A site that mixes greasy and polar chemistry sets a binder two tasks: to cover leucine and methionine side chains closely, and to find hydrogen-bond partners for the glutamines and basic residues among them. Such a site lies on an OmpR/PhoB-type domain-containing protein from Chloroflexota, and the binder here is a nanobody (VHH) of 115 residues. The structures and binding outcomes below all come from computer prediction, and none has been measured.

Target sequence: MNINELDLLQSLMQQLGAVIAYSRLKQKAWGDTVVTDAAVHMAIRRLHKKLNCSNRKVRLIRDHRGIGYSLSIP

Starting nanobody: QVQLQESGGGLVQAGGSLRLSCAASGSIDDDGIVTWYRQAPGKQREWVATMFSEDFMVYASSVEGRFTLSRDNAKNTVYLQMNSLKPEDTAVYYCNLNQNTGEYWGQGTQVTVSS

Folding the sequences together gives this model.
């Protein structure tokens, strides 16, 4: 798990169920480093894969297209 | 059916430490998710920390660097080591286990941090 994936997970866990905007996720995980939406989507995809390997019952991260991501734990 | 029992809460001075235990009556699966929540009076329940596996833990920013999760599989117990405690850490702490057999909650343990 790299630091960007951990920062994204922390951000989503702190507001479980809430949609966190792409821009806020970029700021939280990469700070002032300019990254694309694609970089966020890639990092979320890797994080989701690790979460599914850890617990297959957990449907954790939802993409709210054009807005952001949310995380829920069932 | 798994039953969870939290213990280790109490009254402590600011700057002190406590170790909370979440003991399960049966096995915690390797992929069992253990989460600590806390709730202060008049506030909504707050996420504190989650162990997705022994090597995969995440903490709320308010407790990162001060709280540490660990696990003793022989005792079916997850620990929350709480260091450098602050009055704002005062709350009832709840353990939650989510695994293939279901979701389980403990009854909570009170932590009170005085200044």
């Amino acid at each position: 798990m790299n630091i960007n994936e951990l920062d994204l997970l922390q951000s989503l866990m702190q507001q479980l169920g809430a949609v966190i905007a792409y821009s806020r996720l970029k700021q939280k995980a990469w700070g002032d480093t300019v990254v694309t939406d694609a970089a966020v989507h890639m990092a979320i995809r890797r994080l989701h894969k690790k979460l599914n390997c850890s617990n297959r019952k957990v449907r954790l991260i939802r993409d709210h297209r054009g807005i952001g991501y949310s995380l829920s734990i069932p | 059916q798994v039953q969870l029992q939290e213990s280790g809460g109490g009254l402590v001075q600011a700057g002190g430490s406590l170790r909370l235990s979440c003991a399960a009556s049966g096995s915690i699966d390797d992929d069992g998710i253990v989460t600590w929540y806390r709730q202060a009076p008049g506030k909504q329940r707050e996420w504190v920390a989650t162990m997705f596996s022994e090597d995969f833990m995440v903490y709320a920013s308010s407790v990162e660097g001060r709280f540490t999760l660990s696990r003793d599989n022989a005792k079916n117990t997850v620990y929350l080591q709480m260091n450098s405690l602050k009055p704002e850490d005062t709350a009832v702490y709840y353990c939650n286990l989510n695994q293939n057999t279901g979701e389980y909650w403990g009854q909570g343990t009170q932590v009170t941090v005085s200044s």

Residues are numbered sequentially along each chain, not by an antibody scheme. In the starting model, the nanobody's CDR2 residues Thr50, Phe52, Phe56 and Val58 rest on a mostly helical target surface that includes Leu9, Met13 and Leu51. Framework residue Trp47 lies against the target's Met13 and Gln14, while nanobody Tyr59, Ser61 and Glu64 hydrogen-bond to target Gln10 or Gln14. Each variant is built from, and compared with, the best design so far, called the parent. All changes are in the nanobody.

Q: What does Thr101→Glu do in CDR3?

A: The prediction is essentially unchanged. Neither threonine nor glutamate makes a steady contact with the target, so the added negative charge apparently has nothing to act on. The starting design remains the parent.

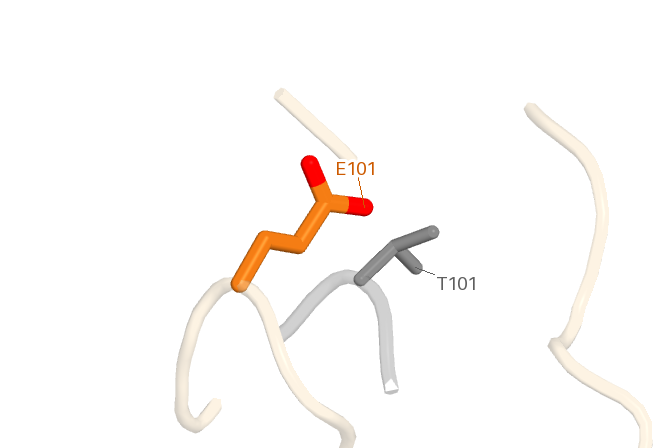
Thr101→Glu, with no target residue near enough to draw; close-ups show the old side chain in gray, the new one in orange and target residues in blue. Throughout, dashed lines are the polar contacts of just the one model drawn; the discussion ignores those that don't recur across predictions.

Q: How does a variant with Ile33→Pro in CDR1 and Thr50→Ser and Phe52→Tyr in CDR2 fare?

A: It brings a large predicted loss, and the nanobody can no longer be placed reliably. In the parent, Ile33 has no steady contact, Thr50 rests on target Met13, and Phe52 on target Leu9 and Leu51. A tyrosine hydroxyl among leucines could be costly, as could proline's constraint on the loop, but the three changes cannot be separated.

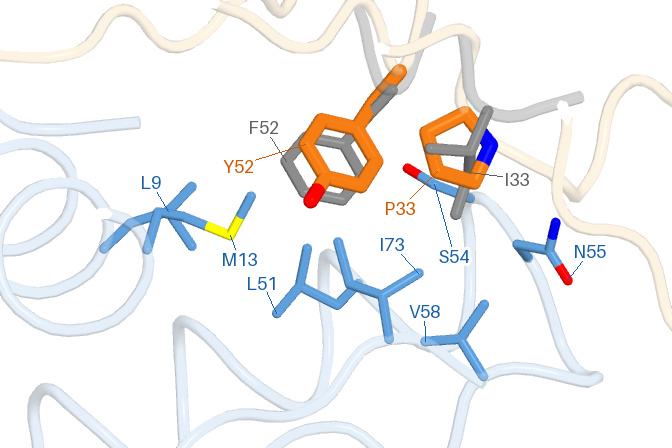
Phe52→Tyr and Ile33→Pro, laid onto the parent's pose, with target Leu9, Met13, Leu51 and Ile73.

Q: What happens with Phe52→Leu alone?

A: Predicted affinity falls sharply, and no dependable pose emerges. Leucine is hydrophobic too, but it is smaller and lacks the flat ring that covers the target's Leu9 and Leu51. This position probably needs a broad surface as well as a greasy one.

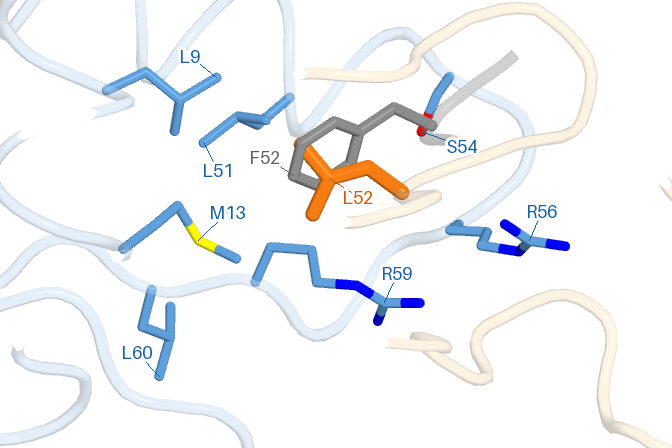
Phe52→Leu, with target Leu9, Met13, Leu51 and Leu60.

Q: What about Phe56→Ile, also in CDR2?

A: The modelled interface improves greatly. Phenylalanine touches target Met1, Leu9, Lys50 and Leu51, and isoleucine keeps all but Leu9. In the new model, nanobody Asp31 also hydrogen-bonds with target Arg56, and Ile33 lies against target Arg56, Leu60 and Ile73. A compact, branched side chain may let the whole nanobody seat better than a ring does. This variant becomes the parent.

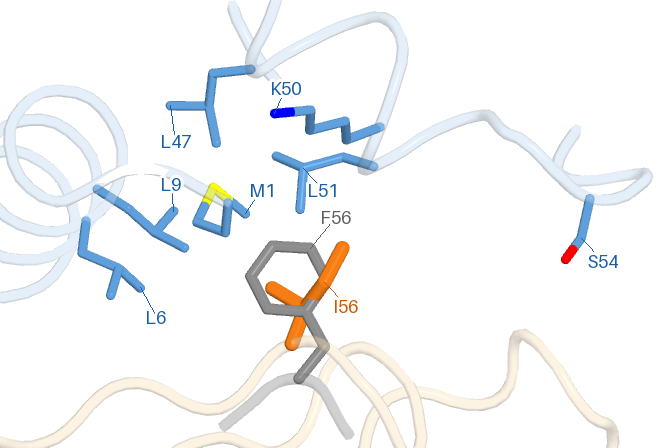
Phe56→Ile, with target Met1, Leu9, Lys50 and Leu51.

Q: How do Asp31→Phe and Ile33→Phe in CDR1 work with Tyr59→Thr in CDR2?

A: The variant comes out behind in the prediction. Phe31 leans on target Asn55 but loses aspartate's hydrogen bonds with target Arg56, and Phe33 keeps only Ile73 of isoleucine's partners. Thr59 still bonds to target Gln10 through its backbone, which any side chain could allow. The contacts therefore suggest, without proving, that the cost lies in CDR1.

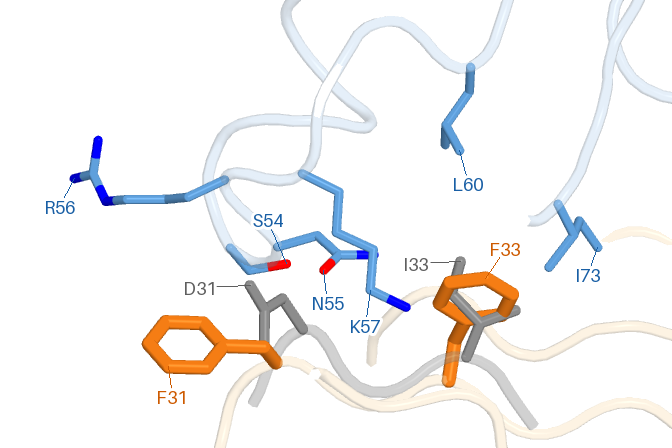
Ile33→Phe and Asp31→Phe, with target Asn55, Arg56, Leu60 and Ile73.

Q: What follows from Val34→Thr in CDR1 with Ser53→Ala and Ile56→Phe in CDR2?

A: The set is predicted to destabilize the complex severely. Positions 34 and 53 have no steady contact before or after. Phe56 regains target Leu9 and Thr50 settles on target Met13, but nanobody Ile33 and Phe52 both lose target Leu60. Since the exchange at 56 has a large effect by itself, it is the likeliest cause.

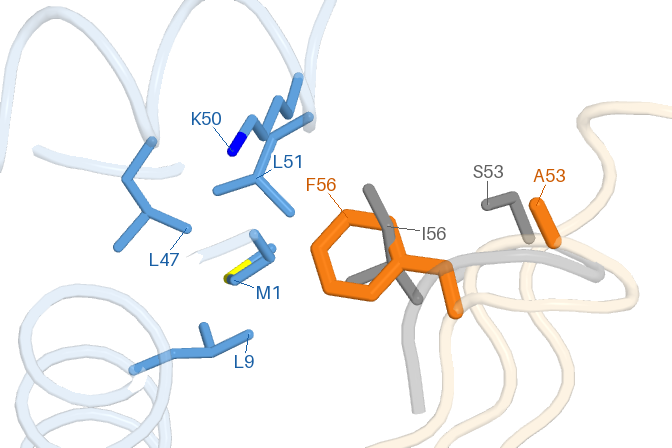
Ile56→Phe and Ser53→Ala, with target Met1, Leu9, Lys50 and Leu51.

Q: And if Ile56→Phe is combined with Gly32→Ala in CDR1 and Thr101→Glu?

A: The modelled interface deteriorates greatly. Ala32 only grazes target Arg56, and Glu101 finds no partner. The ring at 56 reaches target Leu9, and nanobody Tyr37 and Thr50 pick up target Leu16 and Met13, while Phe52 loses target Leu60. This resembles the starting arrangement, suggesting that the ring shifts how the nanobody sits.

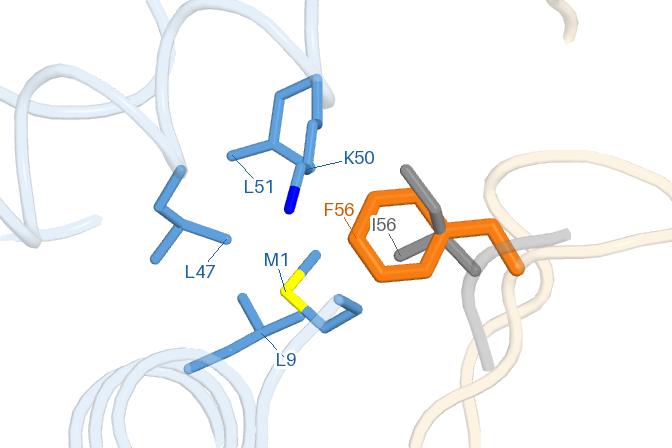
Ile56→Phe, with target Met1, Leu9, Leu47, Lys50 and Leu51.

Q: What is the effect of Asp31→His, Ile33→Val and Tyr59→His?

A: Predicted affinity falls. His31 lies against target Asn55 and Arg56 and keeps a backbone hydrogen bond to Arg56, but aspartate's side-chain bond is gone. The shorter Val33 reaches target Ile73 and no longer Arg56 or Leu60. His59 preserves the backbone bond to target Gln10. Weaker CDR1 contacts are a plausible explanation, though no change is isolated.

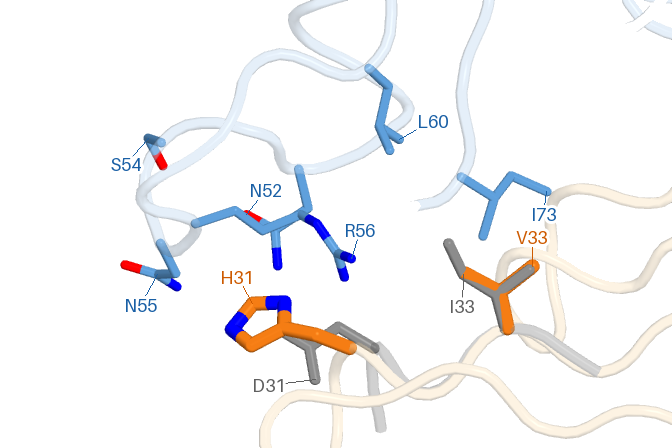
Asp31→His and Ile33→Val, with target Asn55, Arg56, Leu60 and Ile73.

Q: Where do Val58→Met in CDR2 and Asn98→Ala and Asn100→Asp in CDR3 lead?

A: They lead to a large predicted loss, with no trustworthy placement of the nanobody. In the parent, Val58 sits on target Leu9 and Gln10, Asn98 touches target Ile73 and bonds to the backbone of Pro74, and Asn100 just brushes target Asn55 and Lys57. Alanine has no side-chain amide to offer, and methionine may crowd the helix; either could matter.

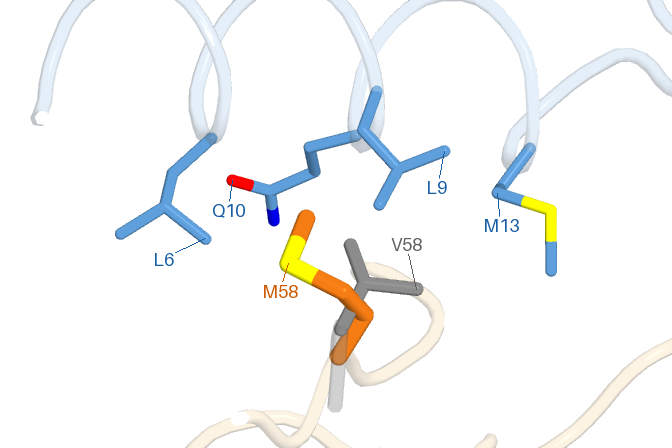
Val58→Met, with target Leu6, Leu9, Gln10 and Met13.

Q: How does Ile56→Phe fare alongside Thr101→Gly and Gly102→Glu in CDR3?

A: This variant comes out far behind in the prediction. Neither CDR3 position contacts the target steadily in either form. Phe56 adds target Leu9, and Tyr37 and Thr50 gain target Leu16 and Met13, but nanobody Asn98 loses its bond to target Pro74. The ring is the main suspect, and the added packing evidently does not compensate.

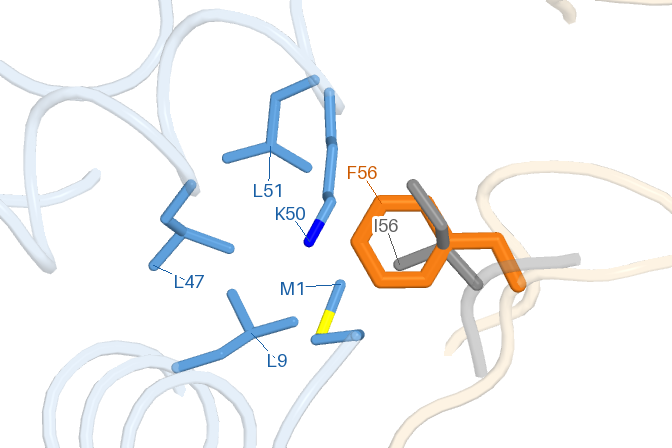
Ile56→Phe, with target Met1, Leu9, Lys50 and Leu51.

Q: What results from Ile33→Val with Met57→Ile and Val58→Glu in CDR2?

A: Predicted affinity drops steeply, and the pose becomes uncertain. The parent's Met57 hardly reaches target Leu6, whereas Ile33 and Val58 both pack against the target. A carboxylate beside target Leu9 would probably be expensive to strip of water, but the other changes may share the blame.

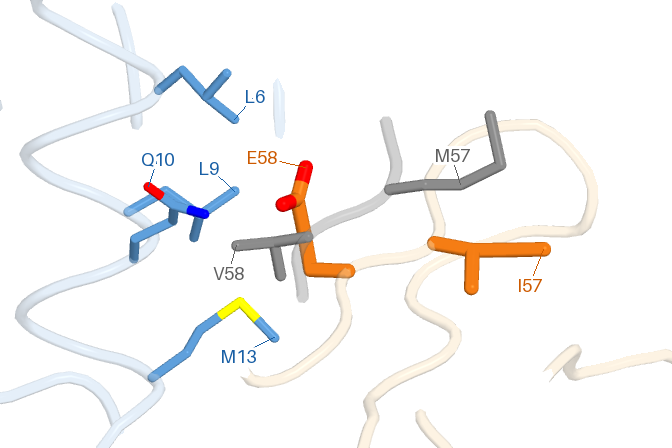
Val58→Glu and Met57→Ile, with target Leu6, Leu9, Gln10 and Met13.

Q: What do Asp30→Ser in CDR1, Thr50→Ser and Thr101→Glu do together?

A: They give a predicted gain. The changed residues' own contacts do not explain it: positions 30 and 101 have no steady partner, and serine, like threonine, only skims target Met13. Elsewhere, nanobody Val58 gains target Leu6 and Asn98 forms hydrogen bonds with target Arg56, while Ile33 and Phe52 lose target Leu60. A small shift in seating may be responsible. All three changes pass into the new parent.

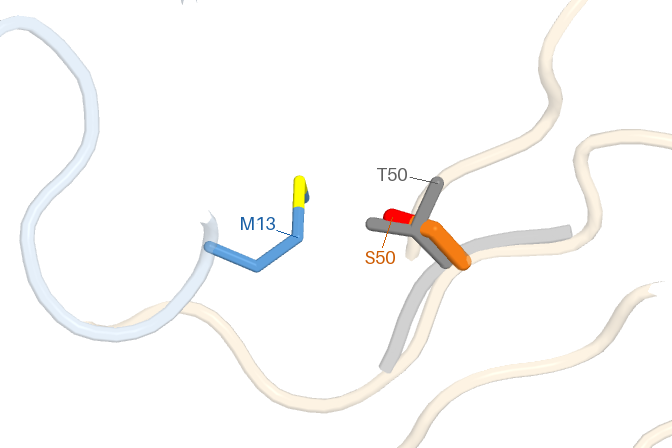
Thr50→Ser, with target Met13.

Q: How about Ile56→Thr, Val58→Leu and Asn100→Asp?

A: The modelled interface deteriorates badly, leaving no credible pose. In the parent, Ile56 covers target Met1, Lys50 and Leu51, Val58 covers target Leu6, Leu9 and Gln10, and Asn100 bonds to the backbone of target Asn55. Threonine keeps isoleucine's branching but brings a hydroxyl to a greasy spot, leucine adds bulk, and aspartate loses a hydrogen-bond donor. Any of these could contribute.

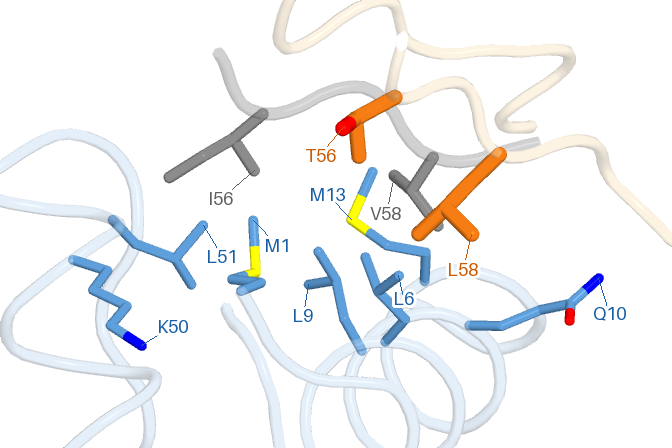
Val58→Leu and Ile56→Thr, with target Met1, Leu6, Leu9, Gln10, Lys50 and Leu51.

Q: What does Ile56→Tyr do on its own?

A: It is predicted to destabilize the complex strongly. Tyrosine keeps target Met1 and Lys50 but loses Leu51, and nanobody Val58 comes off target Leu6. As with phenylalanine, an aromatic ring seems to be the wrong shape for this spot.

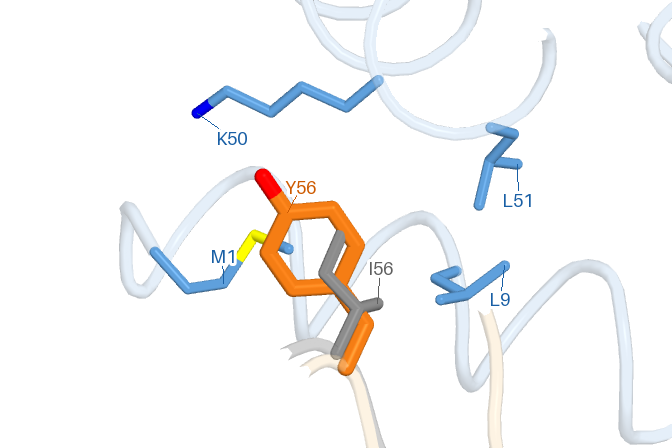
Ile56→Tyr, with target Met1, Leu9, Lys50 and Leu51.

Q: What comes of Ile56→Phe with Asn98→Phe and Gly102→Val?

A: The result is a large predicted loss. Phe98 packs against the target's Val58, Ile73 and Pro74 but gives up asparagine's hydrogen bonds to Arg56 and Pro74. Nanobody Asn100 loses its bond to target Asn55, Ser61 gains one to target Gln14, and Val102 makes no steady contact. With Phe56 present and reaching target Leu9, the separate cost of Phe98 is unknown.

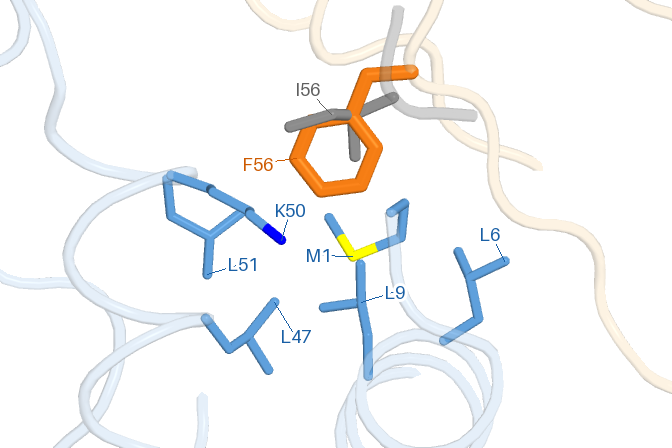
Ile56→Phe, with target Met1, Leu6, Leu9, Lys50 and Leu51.

Q: How does the parent respond to Phe52→Trp, Ser53→Ala and Gly102→Glu?

A: The variant comes out ahead in the prediction. Trp52 keeps phenylalanine's hold on target Leu9, Met13 and Leu51 and extends to Leu60, Leu71 and Ile73. Ala53 now touches target Leu51, while Glu102 has no steady partner. Nanobody Trp47 adds target Gln10, and Glu101 packs against target Lys57 and bonds to its backbone, though Asn100 loses target Asn55. The broader indole is a plausible source of the gain, but it is not tested alone. All three changes are carried forward.

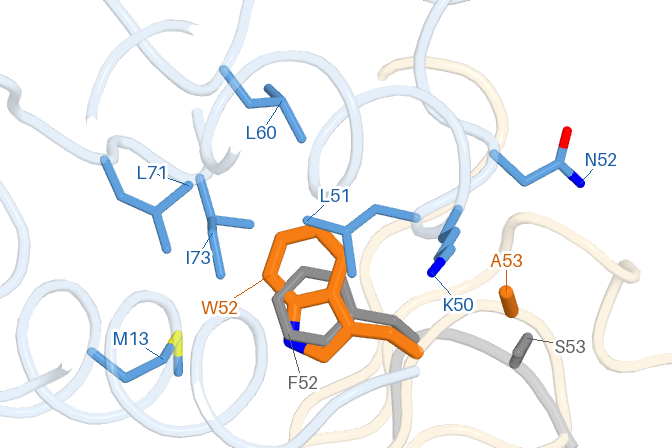
Phe52→Trp and Ser53→Ala, with target Met13, Leu51, Leu60, Leu71 and Ile73.

Q: What is the effect of Ser50→Asn?

A: Predicted affinity falls a long way. Serine scarcely meets target Met13; asparagine packs against it, and nanobody Trp52 loses its own contact there. The larger, polar amide seems to take room that the tryptophan uses better.

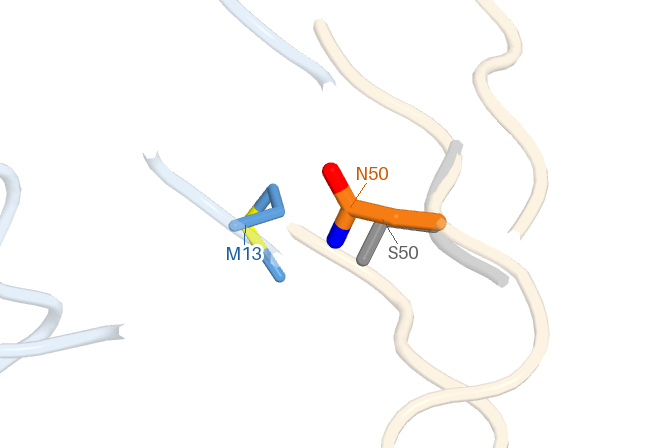
Ser50→Asn, with target Met13.

Q: What does Ile56→Phe do alone, now that Trp52 is present?

A: The modelled interface deteriorates sharply. Isoleucine here touches target Met1 and Lys50; phenylalanine keeps Met1 and trades Lys50 for Leu9 and Leu51. Over in CDR3, Asn98 loses its hydrogen bonds to target Arg56 and Pro74. The ring's local packing apparently comes at the expense of fit elsewhere.

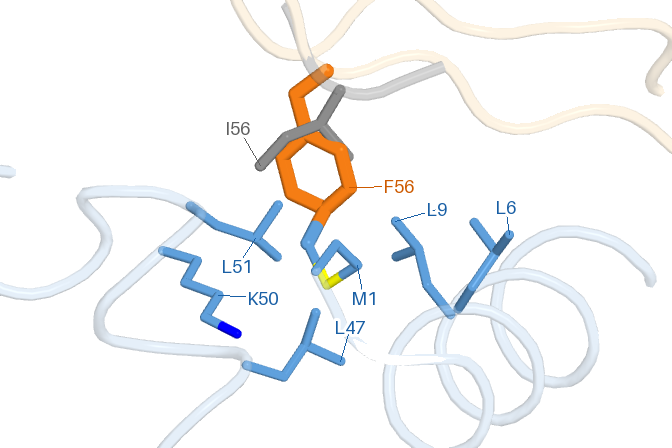
Ile56→Phe, with target Met1, Leu6, Leu9, Leu47, Lys50 and Leu51.

The best design overall carries Asp30→Ser, Thr50→Ser, Phe52→Trp, Ser53→Ala, Phe56→Ile, Thr101→Glu and Gly102→Glu. It comes out far ahead of the starting nanobody in the prediction, and its interface is modelled with confidence.

Final sequence: QVQLQESGGGLVQAGGSLRLSCAASGSIDSDGIVTWYRQAPGKQREWVASMWAEDIMVYASSVEGRFTLSRDNAKNTVYLQMNSLKPEDTAVYYCNLNQNEEEYWGQGTQVTVSS

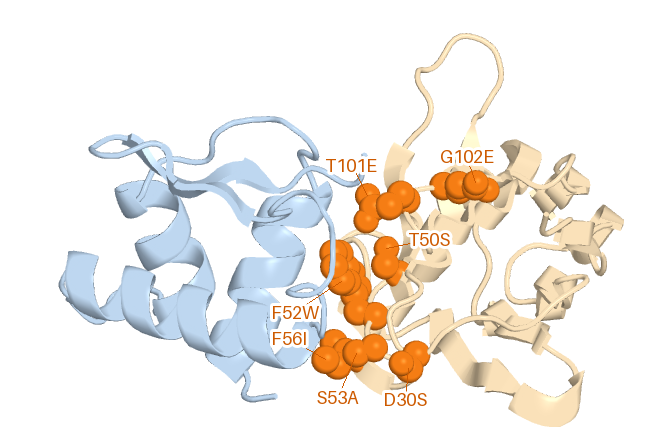
The whole final complex, with the target in pale blue, the nanobody in pale orange and the side chains that differ from the start as orange spheres.

Q: What does this target want from a binder?

A: The predictions favor a hydrophobic CDR2 core with a particular shape at each position. Position 52 suits a broad aromatic side chain, with tryptophan spanning target Leu9, Met13, Leu51, Leu60, Leu71 and Ile73. Position 56 suits compact, nonpolar isoleucine against target Met1 and Lys50. Small residues fit alongside: serine at 50, alanine at 53 and valine at 58.

Around that core, the favored design keeps nanobody Trp47 on the target's Gln10, Met13 and Gln14, with hydrogen bonds to those glutamines from Tyr59, Ser61 and Glu64. On the loop side, nanobody Asp31 and Asn98 bond to target Arg56, Asn98 also to Pro74, and Glu101 to the backbone of Lys57, while Ile33 rests on target Ile73. Support for keeping Asp31, Ile33, Val58 and Asn98 is less direct, because they are only ever changed in combination.

The predictions argue most clearly against phenylalanine or tyrosine at 56, leucine at 52 and asparagine at 50. They also caution against adding local packing that pulls other parts of the nanobody away from their partners.